Interviewer: The target is a YdhG-like domain-containing protein from Leptospira: MLLYALVPTLPRLDSNSNPDVEDYLERTPSVRSEKLMDLVDSIREEFSDLRESLKYGMPTFERNGRWVAFSNHKSHLSIYFCEESFVRAFRAKFPKLESGKSCVIIKDKEKFPSSYLKTLLKKTLH

The starting nanobody is: AVQLQASGGGFVQPGGSLRLSCAASGFTSDNYVMGWFRQAPGKEREFVSYIIIYDGYGYYEDSVKGRFTISRDNSKNTVYLQMNSLRAEDTATYYCAAFLPDRDSPPPKEYWGQGTQVTVSS

Predicted complex (target, then binder):
């Protein structure tokens, strides 16, 4: 709802790509680029009906009223989930990794939990 | 506390140019978005342009592409909107805004400056 109010999303025939999202992903710092694209490729392959947009400067992937978003920072990646329960599940599995109520935080120096993140993202967007 | 101060509005003839400035203070994040929105009397506020602060990449509403350019000067914590080839329909109050991602709240925190009037008329 409110995620749409400030930045218009361009209509596309291809449900899995958006030029603004692609431009953002291409500019991902090289230290984490492969890891982020691995996550993005995984959800694009799982769901053919994803809507992709750049909301508040963050690549946002939506399906059936549910969403996830990614935010690049200087030394970490933040991943936002539409419900706190997904973040709580992450925290239970990886209690030493940093998180807020709505996001998980993966520092570039930390081991990237790719397999669990893919599972969690697919659950969120199901 | 984040504070935004917008300036640079004025009266200009069609085809003219103006440069808006938005000075920001109180920021604590290394990644946020700043931008410009506008509202004409009797109309809803509409998006004009925003810039991703960490890499300087700008986005534009279709009707201003090629005419408006958003830029930043990180040393001054200031964002600029260069408006060229101005038209009567660009007349509006222009608002600077900042959207700061928050780890505890999925919608970013919104901060709005006071508006600056842009009037394009002969």
């Amino acid at each position: 709802m409110l995620l749409y109010a400030l930045v218009p999303t361009l209509p596309r025939l291809d449900s899995n790509s958006n030029p603004d999202v692609e431009d953002y992903l291409e500019r991902t710092p090289s230290v984490r680029s492969e890891k982020l694209m691995d996550l993005v490729d995984s959800i694009r392959e799982e769901f053919s009906d994803l809507r992709e947009s750049l909301k508040y400067g963050m690549p946002t992937f939506e399906r059936n009223g549910r969403w996830v978003a990614f935010s690049n920072h200087k030394s970490h990646l933040s991943i936002y989930f539409c419900e706190e329960s997904f973040v709580r599940a992450f925290r239970a599995k990886f209690p030493k990794l940093e998180s807020g109520k709505s996001c998980v935080i993966i520092k570039d120096k930390e081991k990237f939990p790719s397999s669990y993140l893919k599972t969690l993202l697919k659950k969120t967007l199901h | 506390a984040v504070q935004l101060q917008a300036s640079g509005g004025g009266f200009v003839q069609p085809g003219g140019s103006l440069r808006l400035s938005c000075a920001a203070s109180g920021f604590t994040s290394d990644n946020y978005v700043m931008g410009w929105f506008r509202q004409a009397p009797g109309k809803e506020r509409e998006f004009v342009s925003y810039i991703i602060i960490y890499d300087g990449y700008g986005y534009y509403e279709d009707s201003v592409k090629g005419r408006f350019t958003i830029s930043r000067d990180n040393s001054k914590n200031t964002v600029y909107l260069q408006m060229n080839s101005l038209r009567a329909e660009d007349t509006a109050t222009y608002y600077c805004a900042a959207f700061l991602p928050d780890r505890d709240s999925p919608p970013p925190k919104e901060y709005w400056g006071q508006g600056t009037q842009v009037t394009v008329s002969s």

Designer: Every structure and outcome here is predicted, with nothing measured.

Interviewer: Numbering each chain sequentially, the first mutant is D30N+F99R. In CDR1, D30 hydrogen-bonds to target H73; in CDR3, F99 rests against target Y56. Does it bind less well?

Designer: Yes, far less well in the prediction, with no reliable binding pose. Either mutation could be responsible.

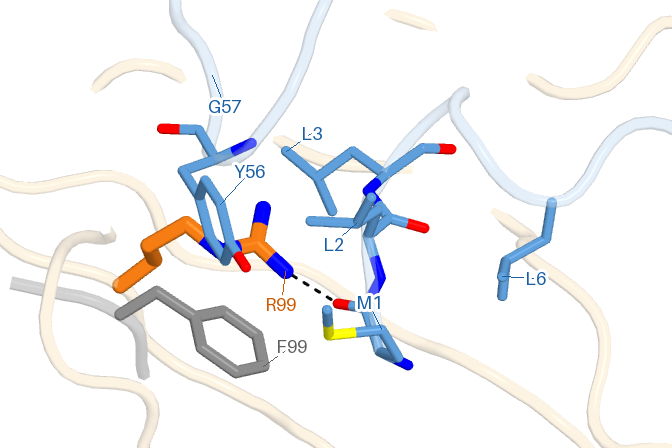
F99R near target Y56 and G57, with the old side chain gray, the new orange and target residues blue. Each close-up shows one of several predicted models, with close polar atoms joined by dashes; some don't hold up in repeat predictions, and the text doesn't count them.

Interviewer: In CDR1, N31 hydrogen-bonds to target S71 and the N72 backbone, and touches H73. Is N31D harmful or helpful?

Designer: Roughly neutral, as modelled. D31 bonds to target H73 instead, and binder V33 and Y50 gain contacts, perhaps compensating. The parent sequence stays.

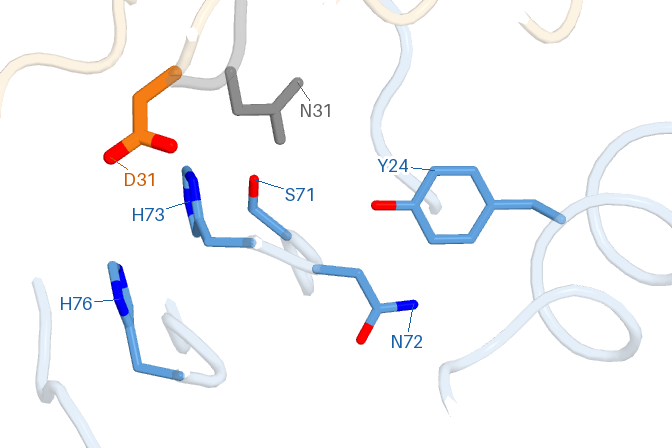
N31D beside target S71, N72 and H73.

Interviewer: In CDR3, D102 grazes target Y80, and E110 grazes target Y56. Does D102N+E110S improve complementarity?

Designer: No, predicted binding is about unchanged, so neither is kept. The pose shifts, N102 still grazes its neighbour, and S110 has no lasting contact. Both positions seem peripheral.

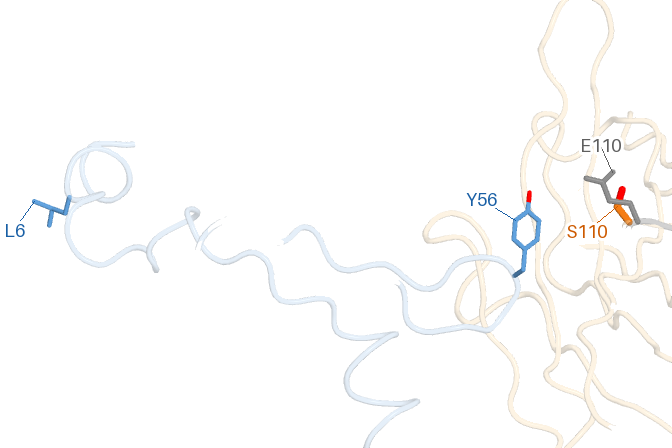
E110S with target L6 and Y56.

Interviewer: D55S+E110D changes E110 again, along with CDR2's salt bridge to target R27. Would it hurt the grip?

Designer: Yes, binding is expected to weaken, and no dependable pose emerges. Losing the charge pair is plausibly the cause, though it isn't isolated.

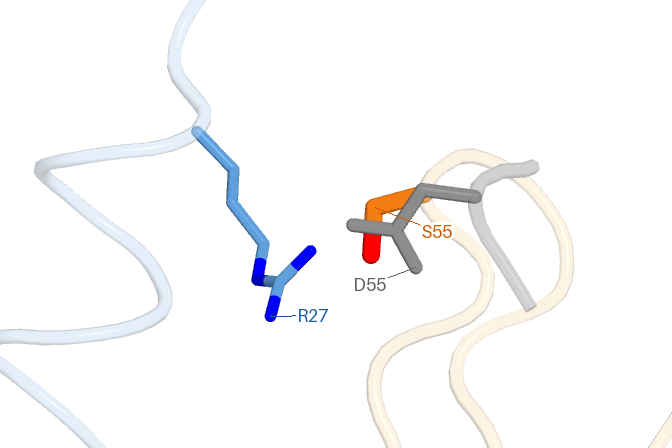
D55S beside target R27.

Interviewer: L100 in CDR3 has no stable target contact. Does L100V bind less well?

Designer: No, it is predicted to bind better and becomes the parent sequence. Valine makes no stable contact either, but binder Y54 now touches target H73. The effect may be indirect, through loop shape.

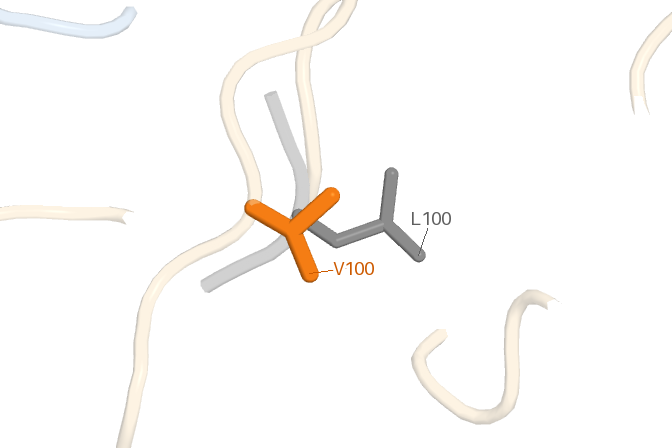
L100V, with no target residue close enough to draw.

Interviewer: In CDR2, Y57 leans on target R27, while Y59 hydrogen-bonds to it and touches target D20 and L54. Does Y57Q+Y59W help or harm?

Designer: It harms the modelled complex. Q57 bonds to target R27 and W59 adds target Y24, but binder D55 loses its salt bridge, which may outweigh those gains.

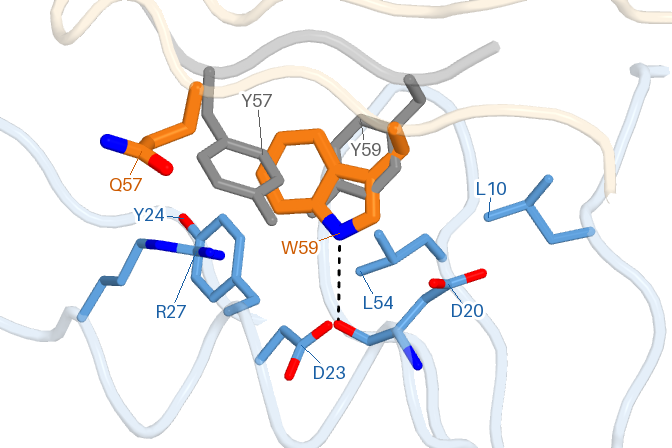
Y57Q+Y59W among target D20, Y24, R27 and L54.

Interviewer: P108 in CDR3 sits against target Y56. Does P108R improve the fit?

Designer: No, predicted binding worsens. Arginine touches the same tyrosine, so contacts don't explain it. Proline's rigidity may matter.

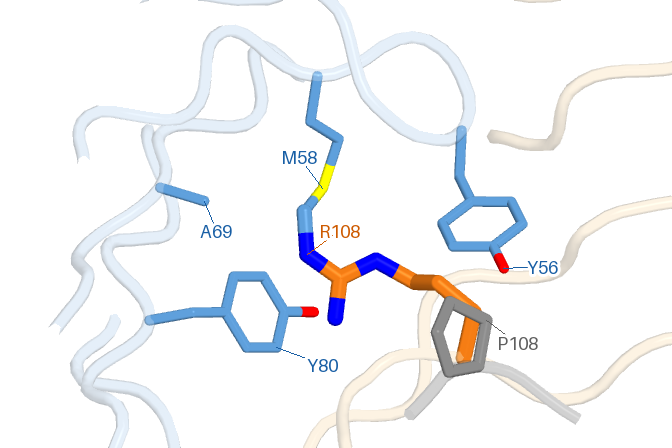
P108R near target Y56, M58 and Y80.

Interviewer: Neither Y32 in CDR1 nor P107 in CDR3 consistently touches the target. Would Y32P+P107E loosen the grip?

Designer: No, binding is expected to hold steady. Neither replacement engages the target, and binder Y54 loses target H73. The parent sequence stays.

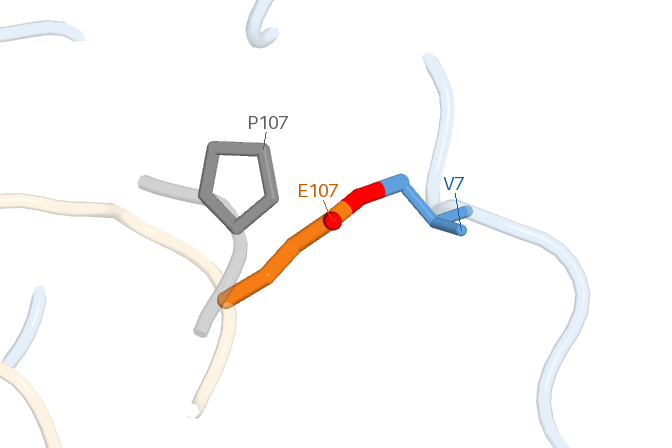
P107E near target V7.

Interviewer: Binder D30 touches and hydrogen-bonds to target H73. Does D30Q bind less well?

Designer: Yes, according to the prediction. Glutamine makes no persistent contact, suggesting that the shorter, charged aspartate suits this histidine better.

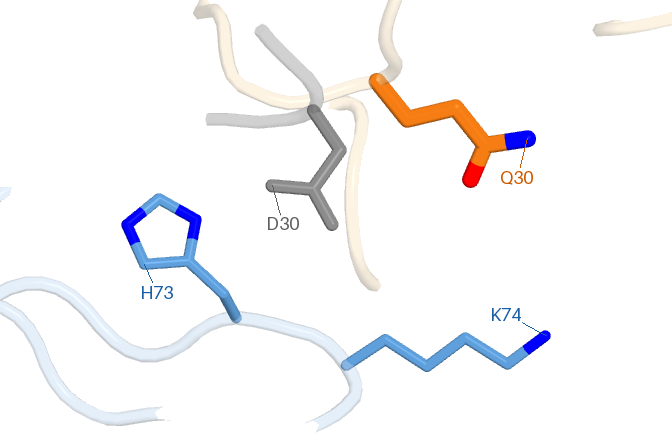
D30Q beside target H73 and K74.

Interviewer: Y54 in CDR2 lies against target P29, N72 and H73. Is Y54L harmful or helpful?

Designer: Helpful, as computed, and it joins the parent sequence. Leucine contacts target N72, H73 and K74, so a smaller hydrophobic side chain may fit this spot more comfortably.

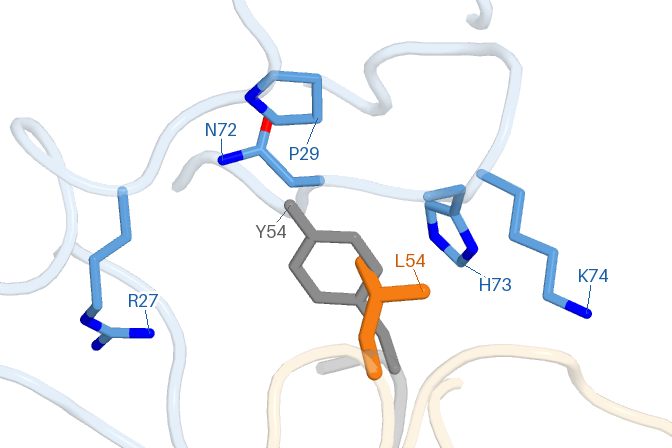
Y54L with target P29, N72, H73 and K74.

Interviewer: I52 in CDR2 touches target Y24. Does I52R improve complementarity?

Designer: No, modelled binding worsens. Arginine keeps that contact but sits near target R27, which loses its contacts with binder D55 and Y57. Charge repulsion probably outweighs gains elsewhere.

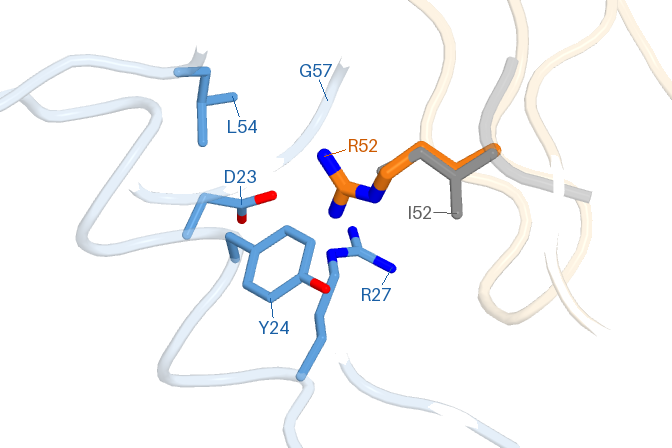
I52R near target Y24 and R27.

Interviewer: In the current parent sequence, N31 hydrogen-bonds just to the target's N72 backbone. Would N31D hurt the grip here?

Designer: Yes, predicted binding weakens. D31 again bonds to target H73, but this time binder D30 loses its bonds to target H73 and K74, and binder I52 loses target Y24. The adjacent aspartates may compete in this background, although the mutation is neutral in the starting one.

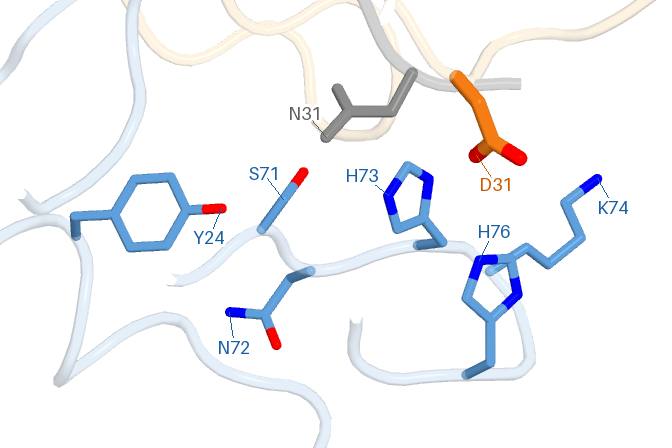
N31D with target N72, H73 and K74.

Interviewer: V33 in CDR1 brushes target Y56 and G57, and binder P107 now touches target L2. Does V33I+P107V bind less well?

Designer: No, it is predicted to bind better, and both mutations carry forward. I33 meets target Y56, and V107 meets target L3. Binder R103 and S105 gain backbone hydrogen bonds with target C103 and S102 respectively. Fuller packing and a resettled CDR3 may both contribute, but the credit can't be divided.

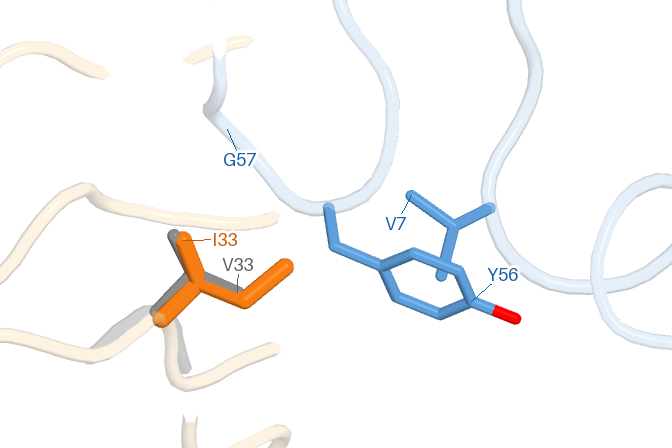
V33I beside target Y56 and G57.

Interviewer: Binder Y57 rests on target R27, and D104 in CDR3 touches target K101 and bonds to its backbone. Does Y57W+D104E help or harm?

Designer: It harms predicted binding. Tryptophan keeps the arginine contact, but E104 only skims the target loop, and binder R103 loses its bond to target C103. The longer acid may fit poorly, though W57 could contribute.

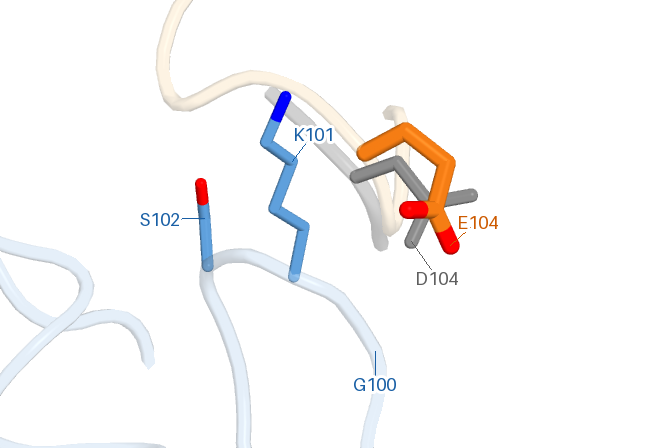
D104E near target G100, K101 and S102.

Interviewer: Binder I33 touches target Y56, and binder L54 touches target N72, H73 and K74. Does I33L+L54Y improve the fit?

Designer: No, computed binding is far worse. L33 keeps its contact, but Y54 retains only target H73, while binder D30 loses packing and R103 a backbone bond. That fits the earlier preference for leucine at 54, without clearing I33L.

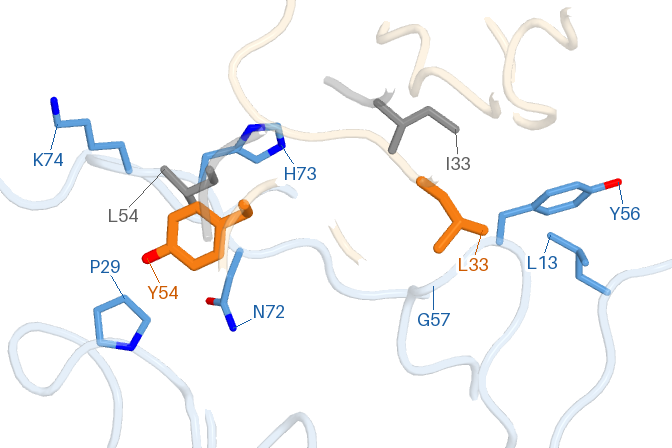
I33L+L54Y with target Y56, N72, H73 and K74.

Interviewer: Which design is best overall?

Designer: The one carrying V33I+Y54L+L100V+P107V: AVQLQASGGGFVQPGGSLRLSCAASGFTSDNYIMGWFRQAPGKEREFVSYIIILDGYGYYEDSVKGRFTISRDNSKNTVYLQMNSLRAEDTATYYCAAFVPDRDSPVPKEYWGQGTQVTVSS

Its predicted binding is far better than the starting design's, with moderate confidence in the interface.

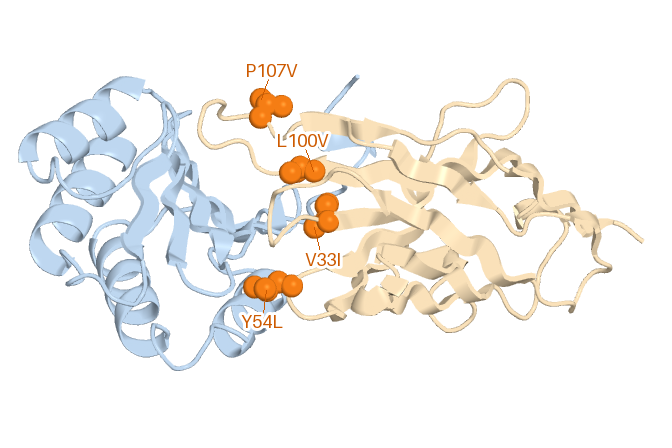
The final complex, target pale blue and binder pale orange, with the mutated side chains as orange spheres.

Interviewer: What does this target want from a binder?

Designer: The predictions favor binder D30, N31 and L54 against target N72 to K74, combining short hydrogen-bonding side chains with compact hydrophobic packing. Around target Y24 and R27, they favor hydrophobic I52, acidic D55 and aromatic Y57, with Y59 alongside. Binder I33, F99 and P108 supply nonpolar surfaces for target Y56.

In CDR3, R103 pairs with target E98 and bonds backbone to backbone along target K101 to C103, next to the short acid D104. Valine is favored at 100 and, together with I33, at 107.

The predictions argue against positive charge near target R27, disrupting its salt bridge, glutamine at binder position 30, a second acid at 31 in the improved background, and arginine at 108. Replacing binder F99 or lengthening D104 also looks risky, though that evidence comes only from double mutants.